The target is a DUF479 domain-containing protein from Oceanospirillales. The site considered here is formed almost entirely by helices, and the starting binder is a helical miniprotein of 84 residues.

Target sequence: MNYLAHLALAGAQEKHRIGAFLGDFVKGPLRGEYDAGIEAGIRQHRAIDAHSDQDDQFTRCRLLLGKQHRRYSGIAIDILFDHLLARHWERFYAIDFNDFCERSYRELLAHKPLMPERARHFAERMQEHQILHSYYHRETLSLAINRTALRLREGDRLVALITPLETHYQALDREFLKLYPQLQSLASRLLFDPDQTEPG

Starting binder: MDSLFKKYKDSKLLLNIFKFVLFTAQELGIDDKDYKKAKKIVKKHGKKGNFKKIYKELNKVGEKSPKLRKALDRVFEDLEKRLQ

All structures and binding changes described here are computed predictions rather than measurements. Each candidate is made from the working design, the best so far, and compared with it.

The first candidate combines F23A and L28P in the binder's second helix. F23 lies against target F122, R125, H129, I131 and R147, while L28 touches target L150. The predicted effect on binding is strongly unfavorable, and the pair is discarded. The model cannot place this binder reliably, so its new contacts are unknown. Alanine removes a broad packing surface and proline tends to disrupt helices; either could be responsible.

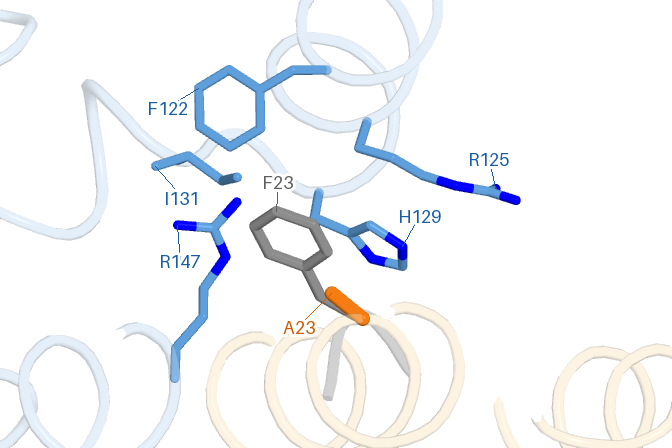
F23A near target F122, R125, H129, I131 and R147, with the old side chain gray, the new one orange and target residues blue. Only one of the repeated predictions is pictured each time, with dashes for its possible hydrogen bonds; the text goes by what most predictions agree on, which may be fewer bonds.

The next candidate makes I17F and L22A in the same helix, where I17 only grazes target L143 and L22 grazes target H129. With these substitutions, the binder's predicted hold loosens greatly, and neither is kept. Again no dependable bound structure emerges. Such light contacts explain little, though changing these side chains' sizes might disturb the binder's own packing.

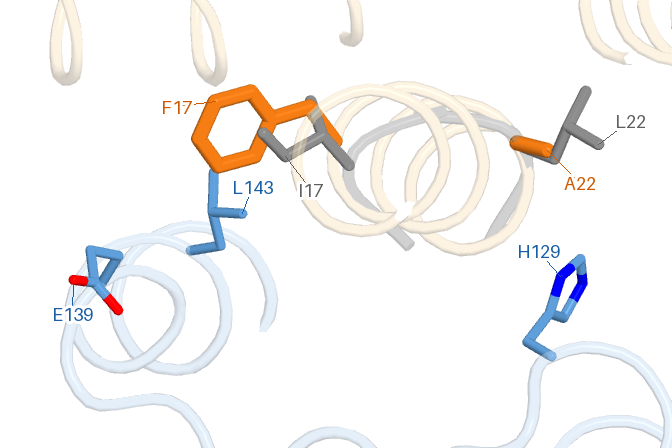
I17F and L22A near target H129, E139 and L143.

F20L and E27K also alter the second helix. F20 rests against target S134, T140, L143, A144 and R147, and E27 forms a salt bridge with target R125. The changes sharply decrease predicted affinity and are dropped. The binding geometry is uncertain, but leucine may underfill the space the ring occupied, and lysine brings positive charge toward an arginine.

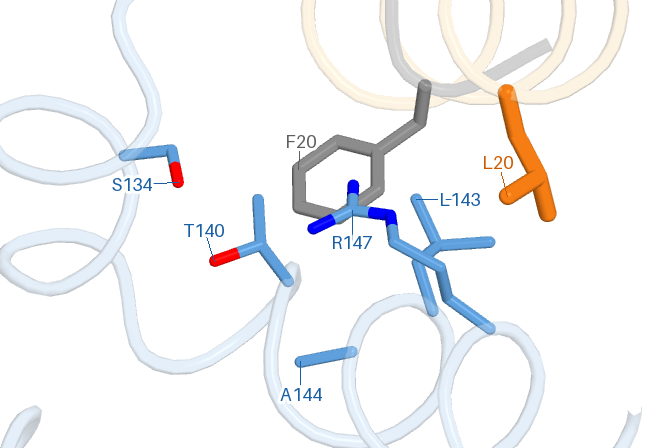
F20L near target S134, T140, L143, A144 and R147.

K39A, in the third helix, replaces a lysine that forms a salt bridge with target E128. Once it is introduced, the predicted interaction strengthens, and this candidate becomes the working design. A39 makes no lasting contact with the target, so contacts do not explain the gain. Perhaps the bridge was worth little, as is common for exposed ion pairs, and alanine suits the helix better.

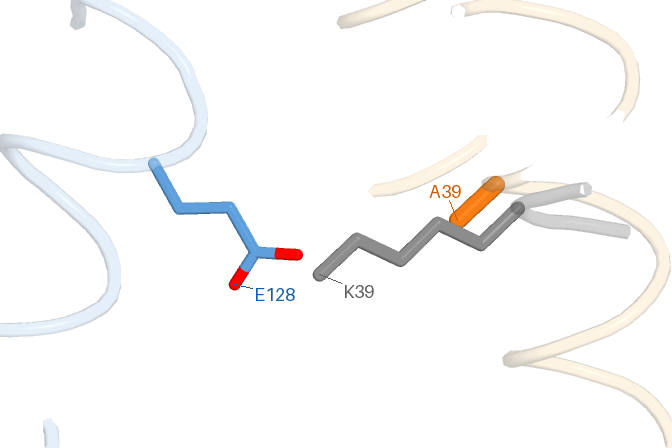
K39A near target E128.

K19R and T24P return to the second helix, where K19 leans on target H129 and T24 brushes target R147 and L150. Judged against the working design, the predicted hold is much looser, and both are set aside. R19 still touches H129 and adds a hydrogen bond to its backbone, while P24 contacts R147. Elsewhere, binder R74 gains a salt bridge with target D156, but binder Q26 loses its hydrogen bond to H129. Proline, which cannot donate a backbone hydrogen bond, may distort the helix, although its effect is not isolated.

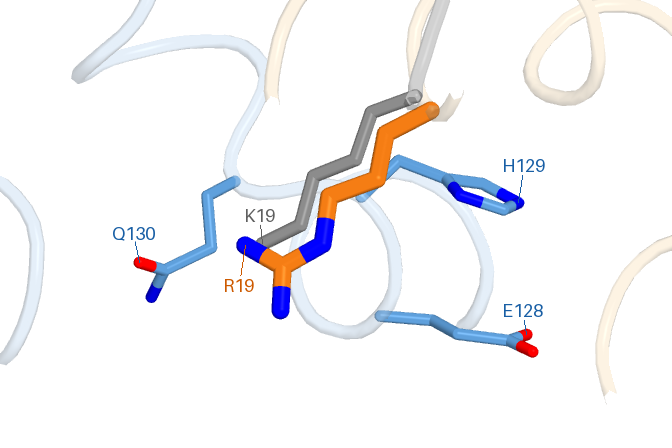
K19R near target E128, H129 and Q130.

The following candidate pairs F23L with Q26E. In the working design, F23 contacts target R125, H129, I131 and R147, and Q26 hydrogen-bonds to H129. Introducing the pair greatly increases predicted affinity, and both substitutions enter the working design. L23 keeps those same partners, while E26 forms a salt bridge with R125 and a hydrogen bond to target H121. Binder E27 also gains a salt bridge with R147, and binder Y35 a hydrogen bond to R125. A plausible reading is that leucine fills the space adequately while the added negative charge complements an arginine-rich surface. The two contributions cannot be separated.

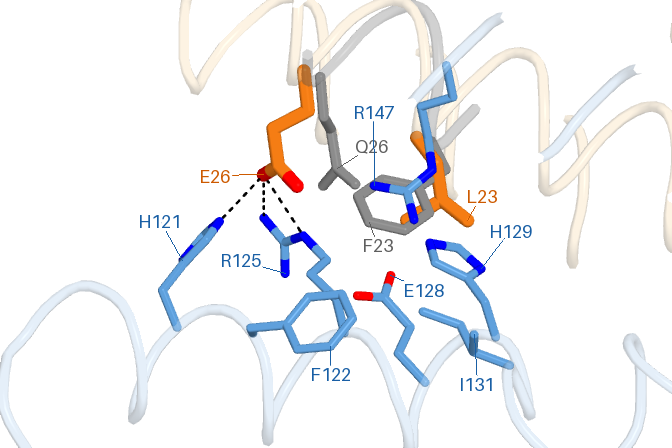
F23L and Q26E near target H121, R125, H129, I131 and R147.

E26N is then combined with D78V in the fifth helix. E26 engages target H121 and R125, and D78 hydrogen-bonds to target S142 and N146. The predicted effect is strongly unfavorable, so the working design stands. N26, shorter and uncharged, scarcely reaches R125. V78 lies against target S142 and L143, but its side chain cannot form hydrogen bonds. Losing polar contacts at either position could account for the decline.

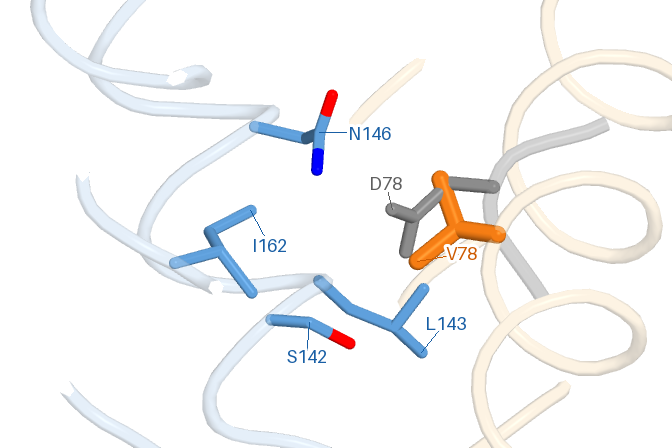
D78V near target S142, L143 and N146.

R82P, late in the fifth helix, replaces an arginine paired with target E166. With this substitution, the modelled hold loosens greatly, and arginine is retained. P82 has no persistent target contact. The lost salt bridge and a disturbed helix end are both likely contributors.

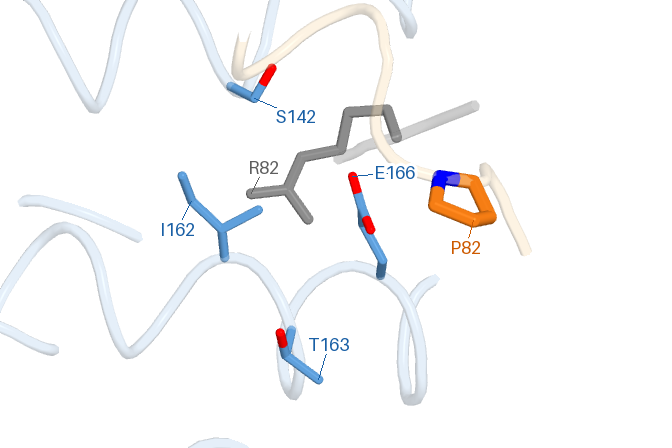
R82P near target S142, I162 and E166.

L83I changes the neighboring residue, which makes no regular contact with the target. The change leaves predicted affinity about the same and is not adopted. I83 also stays clear of the target, consistent with a conservative exchange outside the interface.

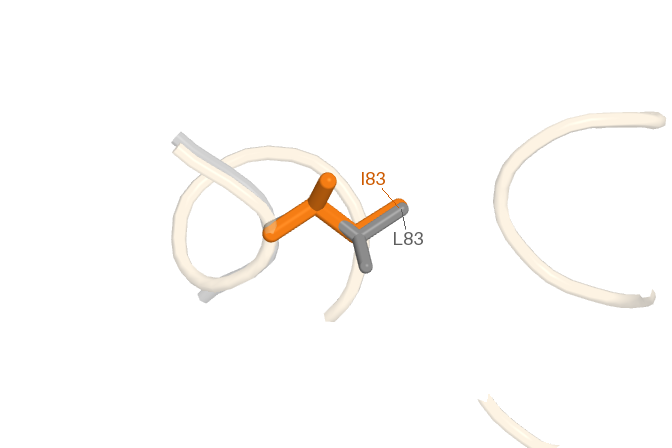
L83I, with no target residue close enough to be shown.

L13W enlarges a side chain in the second helix that touches target E139 and the target's loop residue H137. Once it is introduced, the predicted interaction persists essentially unaltered, and leucine stays. W13 meets the same partners. Binder K19 gains a hydrogen bond to the backbone of target H129, while binder Y8 and N16 lose contacts with target E139 and T140, respectively. There appears to be room for a larger residue, but little to gain from it.

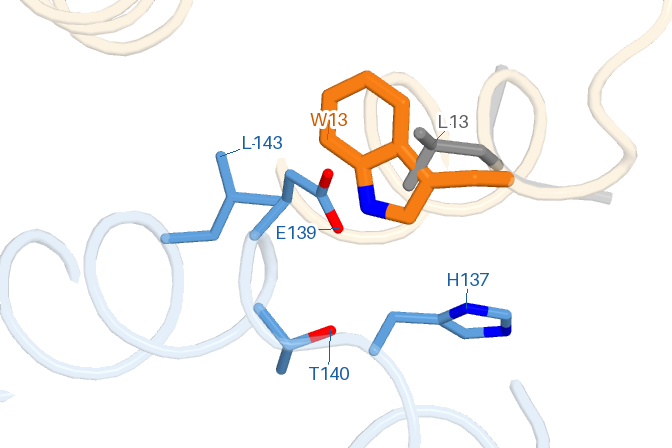
L13W near target H137 and E139.

N16V and K19A lie along the same helix. N16 touches target S134 and hydrogen-bonds to target T140, while K19 rests on target H129. Judged against the working design, the predicted hold is firmer, and both are carried forward. V16 keeps the S134 contact without the hydrogen bond, and A19 still touches H129. No new contact explains the improvement. Compact nonpolar side chains may cost less to bury here, or removing a lysine may help near the target's arginines.

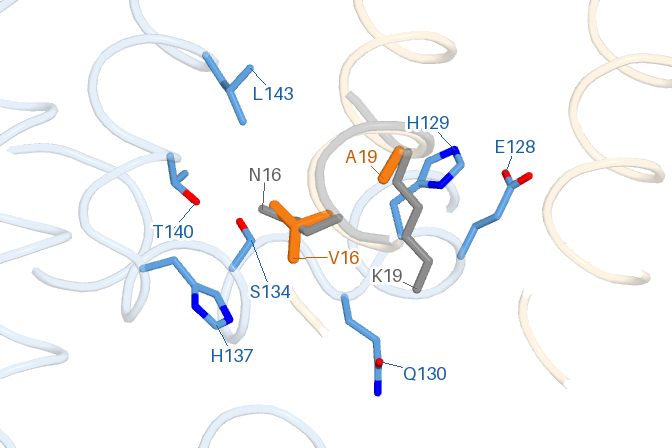
N16V and K19A near target H129, S134 and T140.

K12D reverses a charge in the second helix, at a residue with no consistent target contact. Introducing it leaves predicted affinity roughly unchanged, and it is not kept. D12 only skims target H137, probably too peripheral a contact for its charge to matter much.

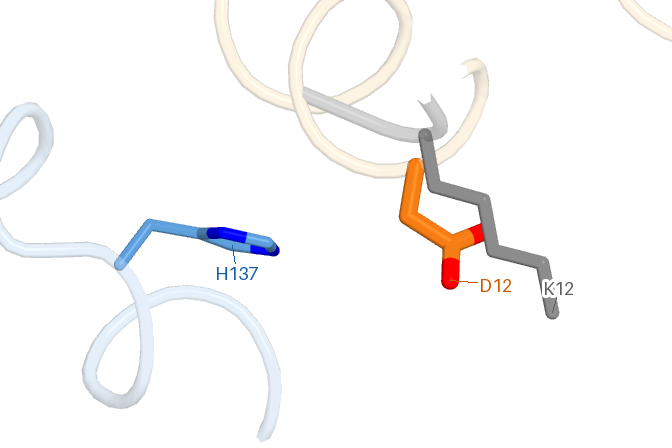
K12D near target H137.

L23W and L79W place tryptophans in the second and fifth helices. L23 contacts target R125, H129, I131 and R147, whereas L79 just reaches target L143. The predicted effect is strongly unfavorable, and both leucines remain. W23 keeps I131 and R147 and reaches target F122, but loses R125 and H129. W79 merely grazes target E139, and binder F20 loses its contact with R147. One or both rings may be too bulky for the surfaces to fit closely.

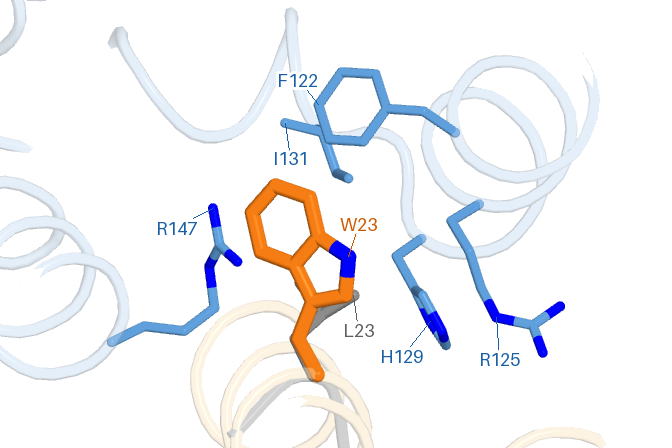
L23W near target F122, R125, H129, I131 and R147.

A19S and D78S introduce two serines. A19 touches target H129, and D78 hydrogen-bonds to target S142 and N146. With this pair, the predicted hold is about the same, so the working design is unchanged. S19 adds a hydrogen bond to H129, while S78 keeps only the one to N146. Both positions may tolerate a small polar residue, or a gain at one may offset a loss at the other.

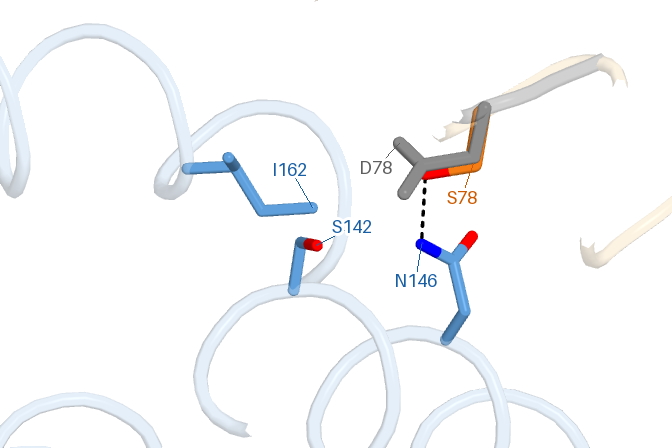
D78S near target S142 and N146.

Y35N, in the third helix, replaces a tyrosine that lies against target R125 and hydrogen-bonds to target R125, E128 and H129. The change decreases predicted affinity and is rejected. N35 makes no sustained target contact, and binder F20, L23 and E26 each lose some packing, although other contacts appear around target T140 and L143. Asparagine can form hydrogen bonds, but it probably lacks the reach needed here.

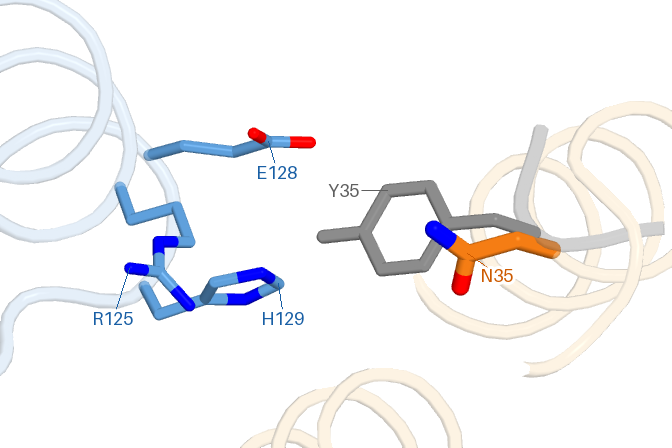
Y35N near target R125, E128 and H129.

The best design overall carries N16V, K19A, F23L, Q26E and K39A. It is predicted to bind far better than the starting design, with a confidently modelled interface.

Final binder: MDSLFKKYKDSKLLLVIFAFVLLTAEELGIDDKDYKKAAKIVKKHGKKGNFKKIYKELNKVGEKSPKLRKALDRVFEDLEKRLQ

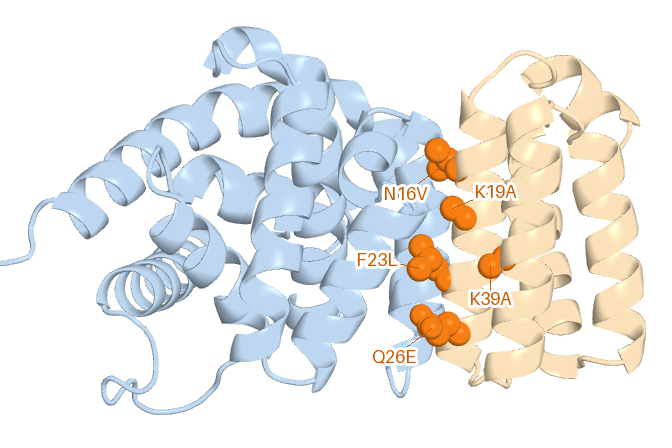
The final complex, with the target pale blue, the binder pale orange and side chains that differ from the start as orange spheres.

The predictions favor a binder whose second helix presents a nonpolar center bordered by acidic residues. Binder F20 covers target T140, L143, A144 and R147, and a medium-sized hydrophobic residue such as L23 fits among target R125, H129, I131 and R147. Beside them, binder E26 pairs with target R125, and binder E27 with target R147 and R151. Compact residues suit binder positions 16 and 19, although the evidence for all these second-helix choices comes from paired substitutions.

The flanking helices supply polar contacts. Binder position 35 favors tyrosine's long reach toward target R125, E128 and H129, position 78 a hydrogen-bonding partner for target N146, and position 82 an arginine facing target E166. Position 39 fares better as alanine than as a salt-bridging lysine, while positions 12, 13 and 83 tolerate the substitutions tried. The predictions argue against prolines in the contacting helices and against shortening Y35. More tentatively, they disfavor very small or very bulky residues at position 23, shrinking F20, changing the sizes of I17 and L22, and removing the negative charges that face the target's arginines.